How does a small helical protein grip a surface where charged side chains sit among flat rings and proline-rich loops? The charges need partners if they are to give up their water, while proline has no backbone NH to donate to a hydrogen bond. That is the problem posed by this site on a nuclear transport factor 2 family protein from Azospirillum.

Target sequence: MWEQEQLALQCCERMSRRFYWLLDRHETDQILGMVHEACTWMRAGAPHTGHEAMRRIMDGRPRDVLGRHLVCNAVAGMTGPDEIEVTFDLLYQAAPKPAEPGGPALPQPARLLSGLDRYRREGGAWTLVFKEVPPLF

Starting minibinder, 94 residues: GVKGSQKVEVKDGKATVELKVYGYSENISYSSEKDVGSEKEAFEALRESLYKFVEILQKLENSEDKDSEETKEAIEIVKKAITQVQLKMQDFLI

Predicted complex (target, then binder):
């Protein structure tokens, strides 16, 4: 039905935003809770497939860097009866934490990327099955 | 005039960072090549090079001739190299 489809689209858009909110806060287990066991995450042109590979990436992220992923202009669309794709713009900026209290923090250049998330419904739940975020420039 | 070149890449399990600044009072040359088997290792290798570039920048900015055109040109080349390393490091933060 149209109403159920609209709710699913909104749910997947929210999941795409929530992924990065959790990533910035190092909430690996919560991220994996919305990620399919066979999900592929494309990173720097290379695929990383499954919870173990994704956990290694997320747990390997440095704790001495402050960063924020800003998900903007997210648009979800049905691409099959149990498949939704969300496209979005991603702005990422980070700065290393200062080595000492009151030390300088030099932010890294902001980066603009073009994101695609694919979700699949299984057993009444939508989970992430594919993510890629190539740079726009 | 003062000229520079840089290379920053992570490819085939190897992180490569190079910086050369030519043209005068002092040549600046940096080269690093490290095997990397994970995103964490690639990020750490790039960060090590970044800290070396920051040291170079600080020496230039604190030199007696920091306001000369030659030194200002060298400073801009090193700043550009810092930006390139920072952008490549982000591949492993995003």
């Amino acid at each position: 039905m149209w109403e159920q489809e609209q709710l699913a689209l909104q749910c997947c858009e929210r999941m795409s935003r929530r992924f990065y909110w959790l990533l910035d806060r190092h909430e690996t287990d919560q991220i994996l809770g919305m990620v399919h066991e066979a999900c592929t995450w494309m990173r720097a042109g290379a695929p990383h497939t499954g919870h173990e590979a994704m956990r290694r990436i997320m747990d390997g992220r440095p704790r001495d860097v402050l960063g924020r992923h800003l998900v903007c202009n997210a648009v979800a669309g049905m691409t099959g009866p149990d498949e939704i794709e969300v496209t979005f713009d991603l702005l990422y900026q980070a700065a290393p934490k200062p080595a000492e209290p009151g030390g300088p923090a030099l932010p890294q250049p902001a980066r603009l990327l073009s994101g695609l998330d694919r979700y699949r419904r299984e057993g009444g739940a939508w989970t992430l099955v594919f993510k890629e975020v190539p740079p726009l420039f | 005039g003062v000229k520079g070149s840089q290379k920053v890449e992570v490819k085939d399990g190897k992180a490569t960072v190079e910086l050369k600044v030519y043209g005068y009072s002092e040549n600046i040359s940096y080269s690093s090549e490290k095997d990397v088997g994970s995103e964490k290792e690639a990020f750490e290798a790039l960060r090590e090079s970044l800290y070396k570039f920051v040291e170079i920048l600080q020496k230039l900015e604190n030199s007696e001739d920091k306001d000369s055109e030659e030194t200002k040109e060298a400073i801009e080349i090193v700043k550009k190299a810092i930006t390139q390393v920072q952008l490549k490091m982000q591949d492993f933060l995003i």

At the outset, the binder's first helix forms salt bridges from Glu39 to target Arg43 and from Arg47 to target Asp64. Its second helix runs past target Pro109 and Arg111, and the chain ends with Leu93 and Ile94 against target Tyr92.

All structures and binding outcomes here are computed predictions, not measurements. Each mutant is compared with the parent sequence, the best design so far, which changes only when a mutant improves on it.

## Mutant 1: R47G and D91E

Together, R47G and D91E are predicted to be severely damaging. In the parent sequence, binder Arg47 pairs with target Asp64, and binder Asp91 rests against target Ala44. The mutant cannot be placed reliably on the target. Glycine removes the charge and may loosen the helix, although its effect cannot be separated from that of D91E.

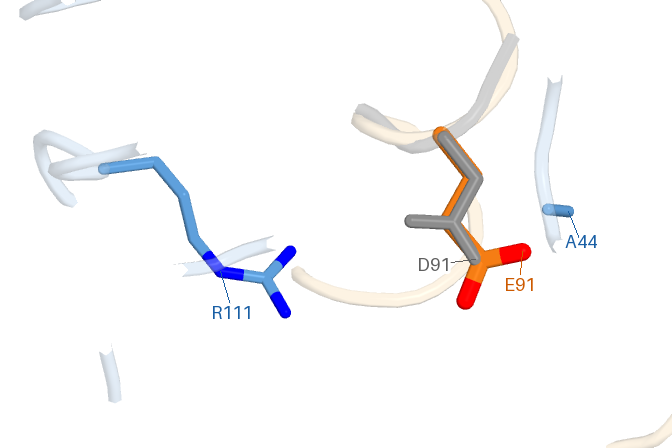
D91E near target Ala44 and Arg111, with the old side chain in gray, the new one in orange and target residues in blue. The close-ups each come from a single predicted structure, whose polar contacts are dashed; the text follows the consensus of the predictions, so the two can differ.

## Mutant 2: L87I and L93K

L87I with L93K is predicted to be neutral. The binder, however, sits differently. Its residue 87 leaves target Pro109 and Arg111 for Leu7, Cys11 and Arg14, while its residue 93 leaves target Arg61, Pro62 and Tyr92 for Trp21. The tie therefore says little about what the original site accepts.

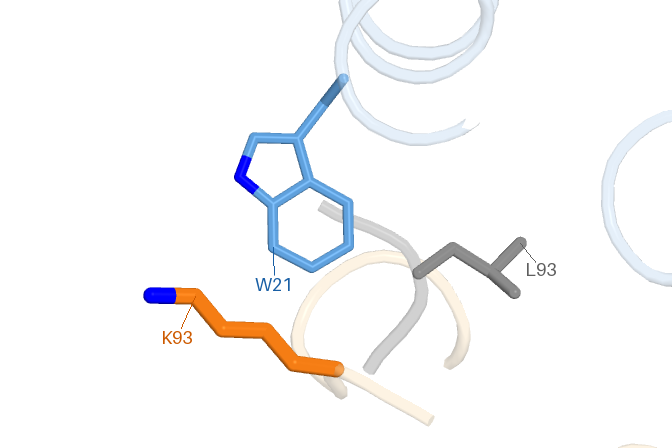
L93K beside target Trp21, with the old binder laid onto the new pose.

## Mutant 3: E39I and L87W

The pair E39I and L87W is expected to reduce affinity sharply, and no dependable binding arrangement emerges. Isoleucine cannot keep binder Glu39's salt bridge to target Arg43, and tryptophan may be too bulky for binder Leu87's place against target Pro109. Either could be responsible.

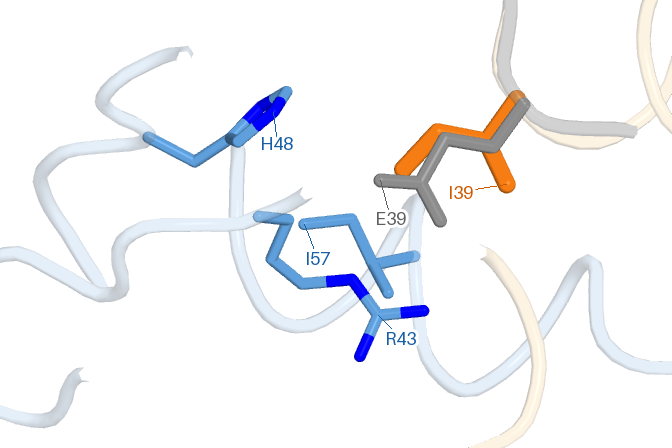
E39I with target Arg43, His48 and Ile57, the mutant laid onto the earlier design's pose.

## Mutant 4: F92D and L93Q

With F92D and L93Q, the modelled interaction gets much weaker. Binder Phe92 only grazes target Arg43, but binder Leu93 nestles against target Pro62 and Tyr92. Making both polar plausibly costs hydrophobic contact, though the mutant's position is too uncertain to confirm this.

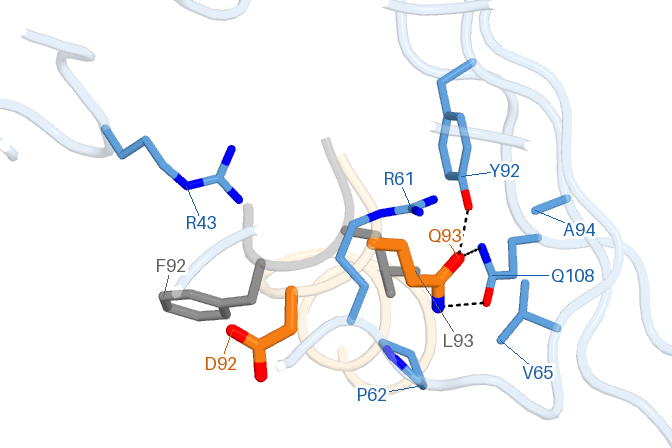
L93Q and F92D among target residues including Arg43, Arg61, Pro62 and Tyr92.

## Mutant 5: Q86L

Q86L is predicted to improve binding. On the binder's second helix, glutamine touches target Gln108 and Pro109, whereas leucine lies among target Pro96, Pro107 and Pro109. Proline rings are largely hydrocarbon, so a nonpolar neighbour probably suits them better than an amide. Binder Leu57 and Gln58 also gain contact with target Pro104. Q86L joins the parent sequence.

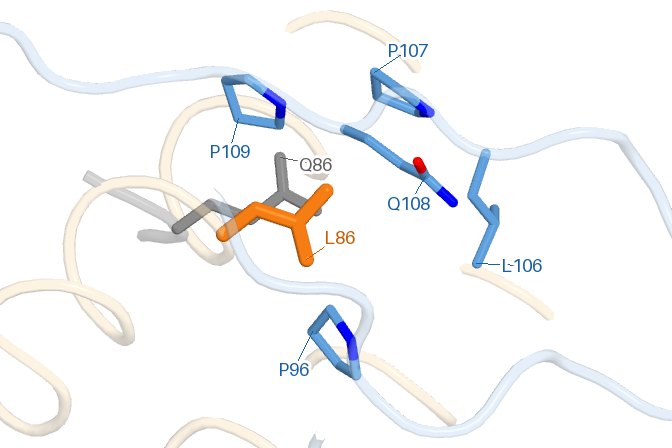
Q86L with target Pro96, Leu106, Pro107, Gln108 and Pro109.

## Mutant 6: I82F and T83F

Introducing I82F and T83F is predicted to impair binding. Binder Phe83 reaches target Pro109, but binder Phe82 loses the isoleucine's hold on target Leu106 and Pro107, and binder Val54 slips off the same loop. The larger rings may simply fit this surface less well.

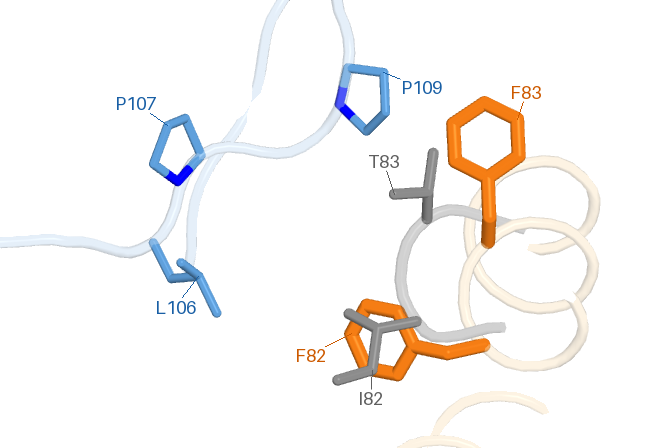
I82F and T83F beside target Leu106, Pro107 and Pro109.

## Mutant 7: L50Y and Q90S

L50Y and Q90S are predicted to be tolerated, with no net gain. Binder Tyr50 touches target Leu106 and hydrogen-bonds to its backbone, where leucine has no lasting contact. Binder Ser90 hydrogen-bonds to target Arg111 but gives up glutamine's contact with target Tyr92 and its bond to the Pro109 backbone. Gains and losses may cancel, and neither substitution is kept.

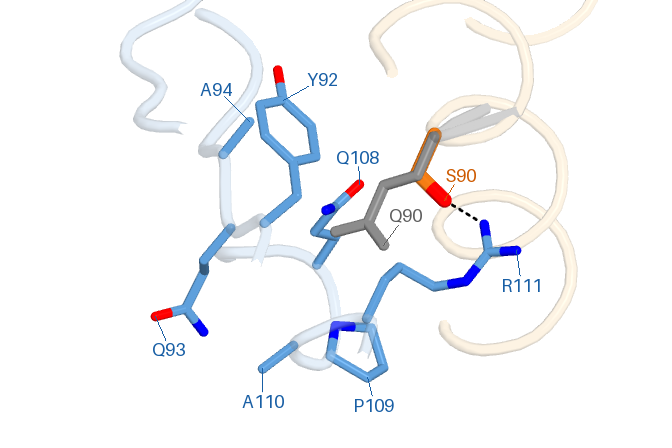
Q90S with target residues including Tyr92, Pro109 and Arg111.

## Mutant 8: E61S and I82V

After E61S and I82V, the modelled interaction is essentially unchanged. Binder Glu61 only brushes target Pro104, so serine has little to lose. Binder Val82 lets go of target Leu106 but keeps Pro107, suggesting that a smaller branched side chain suffices. The parent sequence stands.

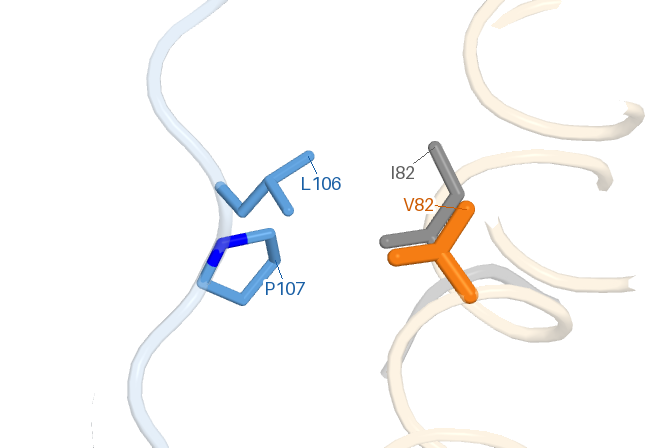
I82V next to target Leu106 and Pro107.

## Mutant 9: Q58I and L87Q

Q58I combined with L87Q is predicted to be deleterious. Binder residue 58 touches target Pro104 either way. Binder Gln87 retains contact with target Pro109 and the backbone hydrogen bond to Arg111, but no longer lies against that arginine as leucine does. Lost nonpolar contact is a possible cause, although Q58I may contribute.

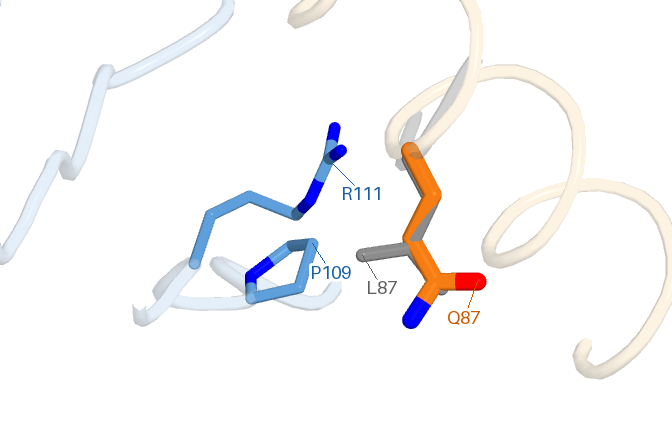
L87Q beside target Pro109 and Arg111.

## Mutant 10: F43W and F92W

F43W and F92W are expected to reduce affinity greatly. Binder Trp43 keeps target Pro62 and Val65 and adds Asp64, while binder residue 92 stays at the fringe. These local contacts do not explain the drop. The bulkier rings may shift the first helix, since binder Glu39 and Lys40 lose their packing with target Arg43 and Gly60.

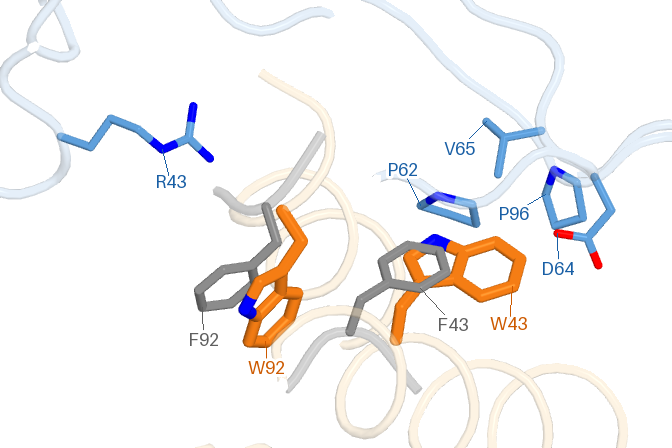
F43W and F92W with target Arg43, Pro62, Asp64, Val65 and Pro96.

## Mutant 11: F43Y and L50Y

F43Y and L50Y are predicted to be advantageous. Binder Tyr43 preserves phenylalanine's contacts with target Pro62 and Val65, reaches Pro96 and hydrogen-bonds to Asp64. A ring tipped with a hydroxyl seems well matched to a nonpolar patch bordered by a carboxylate.

Binder Tyr50 also settles against target Pro96, as do binder Arg47 and Tyr51 on the same helix. The gain belongs to the pair, and both substitutions enter the parent sequence.

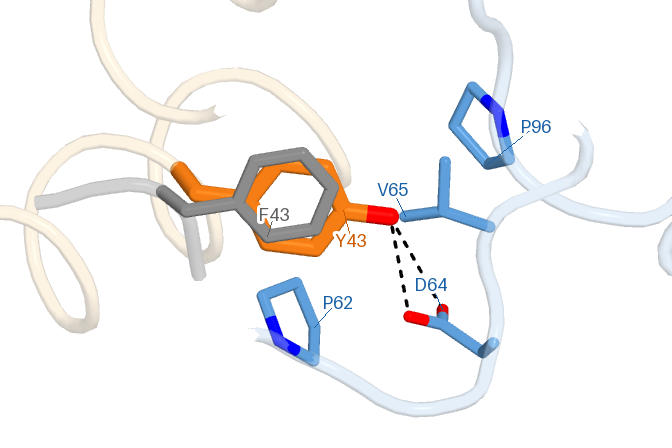
F43Y among target Pro62, Asp64, Val65 and Pro96.

## Mutant 12: L87A

L87A alone is predicted to be highly deleterious. Alanine keeps the backbone hydrogen bond to target Arg111 but loses leucine's side-chain contact with Pro109 and Arg111. On the other helix, binder Tyr43 parts from target Asp64 and Pro96. Binder Leu87 thus appears to help seat both helices.

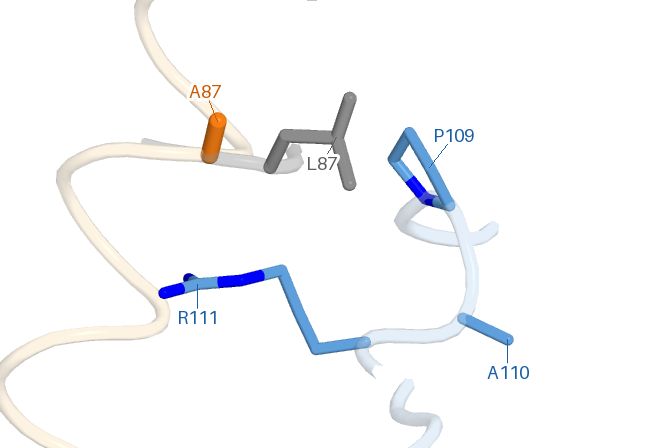
L87A with target Pro109, Ala110 and Arg111.

## Mutant 13: Y43K and Q58E

Y43K plus Q58E is predicted to impair binding severely, leaving no trustworthy model of the complex. Lysine could in principle pair with target Asp64, but it lacks the ring that binder Tyr43 lays against target Pro62, Val65 and Pro96. Q58E also adds a charge where the binder meets target Pro104, which may be unfavorable too.

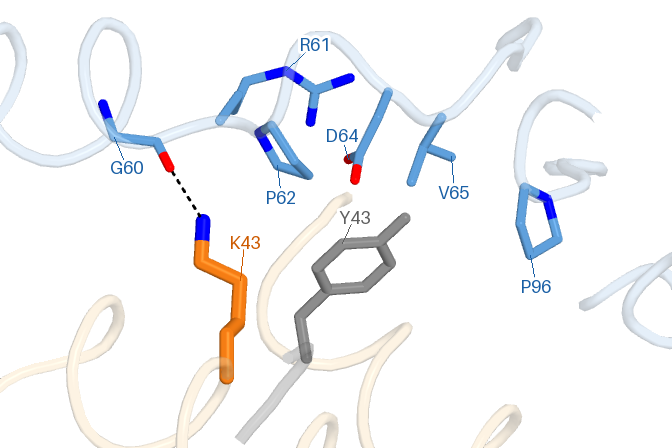
Y43K with target residues including Pro62, Asp64, Val65 and Pro96.

## Mutant 14: L57Q and Q58T

With L57Q and Q58T, the modelled interaction becomes far weaker. Both binder positions lose touch with target Pro104. Farther along the helix, binder Tyr43 loses target Asp64 and Val65, while binder Glu39 and Lys40 regain earlier contacts. The hold on target Pro104 may help keep this helix aligned.

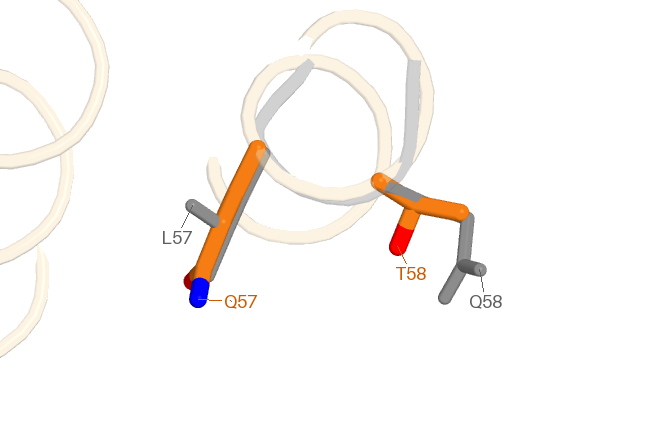
Q58T and L57Q, with the old binder laid onto the new pose and no target residue near enough to draw.

## Mutant 15: Y43H and L87I

Y43H and L87I are predicted to be strongly damaging. Of tyrosine's partners, binder His43 retains only target Pro62. Binder Ile87 keeps target Pro109 and the backbone bond to Arg111, but its side chain no longer rests on the arginine. Both substitutions look conservative, so exact reach and shape may matter.

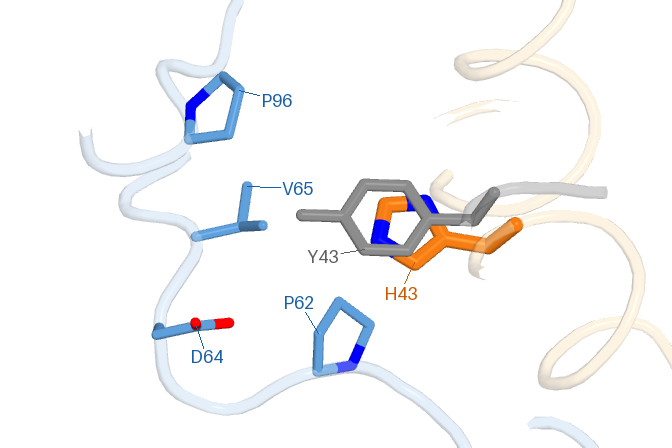
Y43H beside target Pro62, Asp64, Val65 and Pro96.

## Mutant 16: E55K and Q90F

E55K and Q90F are expected to enhance affinity. Binder Glu55 has no stable partner, whereas lysine forms a salt bridge with target Glu100. Binder Phe90 trades glutamine's hydrogen bonds to the target backbone for broad contact with target Tyr92, Gln93, Ala94, Pro109, Ala110 and Arg111. The charge pairing, the wider packing or both could account for the gain. Both substitutions pass into the parent sequence.

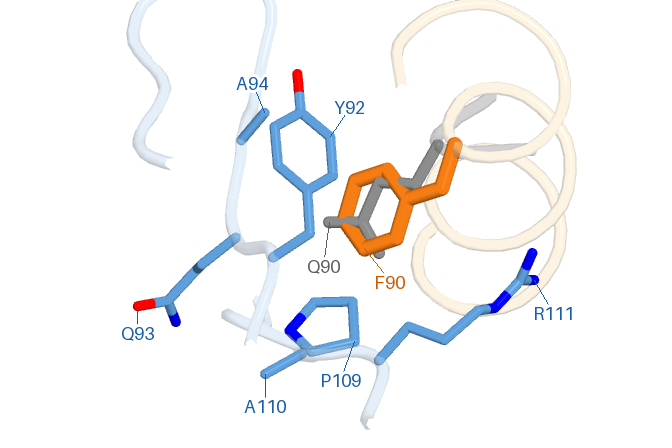
Q90F among target Tyr92, Gln93, Ala94, Pro109, Ala110 and Arg111.

## Mutant 17: F90Y and I94Y

F90Y with I94Y is predicted to be damaging. Binder Tyr90 adds hydrogen bonds to the backbone of target Ala94 and Pro109. Binder Tyr94 gains one to target Arg111 but loses isoleucine's backbone bond to target His69, and binder Tyr43 fits less closely against target Asp64 and Pro96. The new bonds may not repay those losses and the cost of stripping water from the hydroxyls.

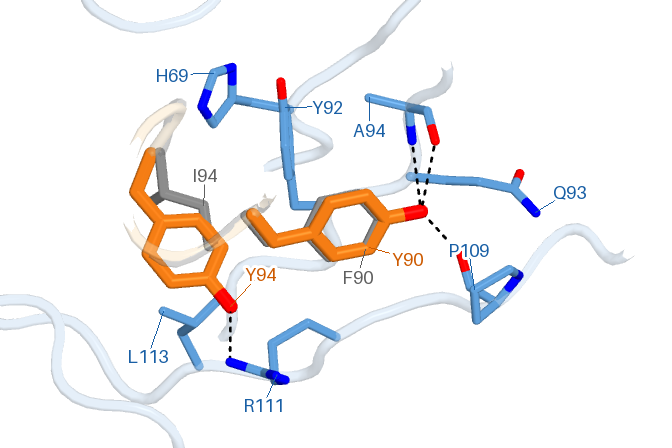
I94Y and F90Y with target residues including His69, Tyr92, Ala94, Pro109 and Arg111.

## Mutant 18: Y43F and F90Q

Y43F and F90Q, which restore two starting residues, are expected to reduce affinity substantially. Binder Phe43 loses target Asp64 and Pro96, and binder Gln90 covers less of the target despite bonding to the backbone of its Pro109. Since binder Tyr50 and Lys55 remain, the result supports the value of Tyr43 and Phe90 as a pair, without dividing the credit.

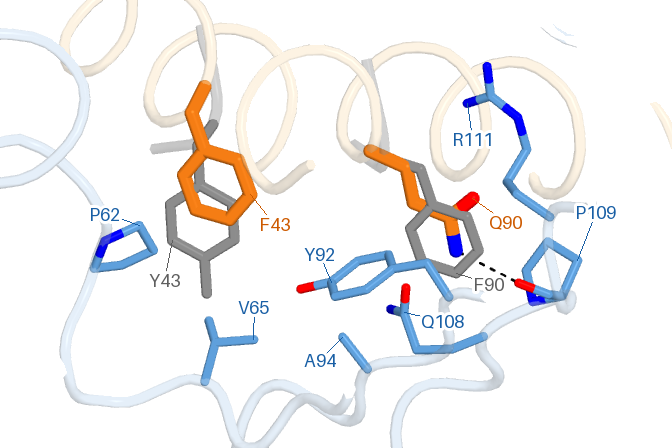
F90Q and Y43F with target residues including Pro62, Val65, Tyr92 and Pro109.

## Mutant 19: Y43K and L93S

Y43K and L93S are predicted to be very deleterious, and the binder finds no convincing placement. In the parent sequence, binder Tyr43 and Leu93 both touch target Pro62 and Val65 from separate helices. A flexible lysine and a small serine probably leave that nonpolar patch poorly covered.

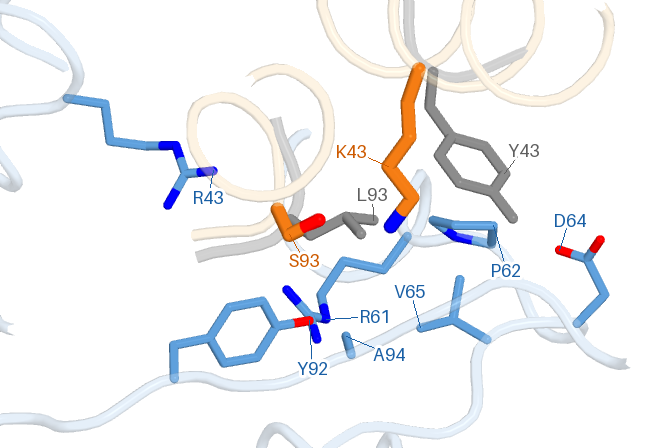
L93S and Y43K near target Pro62, Asp64, Val65 and Tyr92, the mutant laid onto the earlier design's pose.

## What the predictions favor

The best design is mutant 16, which carries F43Y, L50Y, E55K, Q86L and Q90F. It is predicted to bind far better than the starting design, with a confidently modelled interface.

Final sequence: GVKGSQKVEVKDGKATVELKVYGYSENISYSSEKDVGSEKEAYEALRESYYKFVKILQKLENSEDKDSEETKEAIEIVKKAITQVLLKMFDFLI

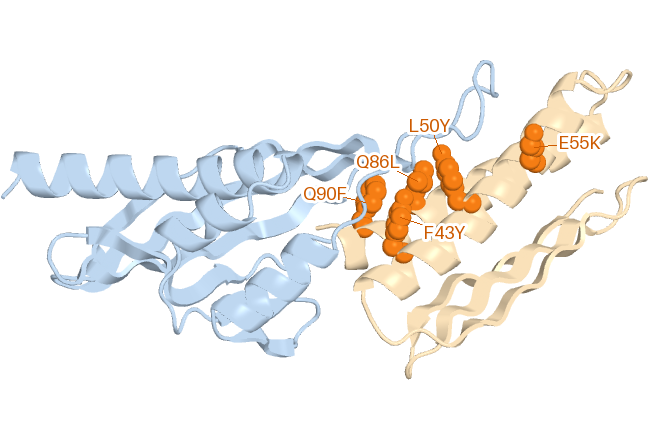
The whole final complex, with the target in pale blue, the binder in pale orange and side chains that differ from the start as orange spheres.

Above all, the predictions favor well-fitted nonpolar side chains against the target's prolines. The clearest evidence comes from single substitutions on the binder's second helix, where leucine is preferred to glutamine at 86 and strongly preferred to alanine at 87, both beside target Pro109.

Paired substitutions suggest the rest. On the binder, they favor tyrosine at 43 to cover target Pro62, Val65 and Pro96 while bonding to Asp64, and phenylalanine at 90 between target Tyr92 and Pro109. Binder Tyr50 at target Pro96 and binder Lys55 opposite target Glu100 accompany those gains. The favored designs also keep binder Arg47 paired with target Asp64, binder Leu57 and Gln58 against target Pro104, and aliphatic side chains at binder positions 82, 93 and 94.

In this binding arrangement, the predictions argue against making the contacting leucines small or polar, removing the salt bridges, or adding bulky rings indiscriminately. An extra hydrogen bond appears most useful when the packing around it stays intact.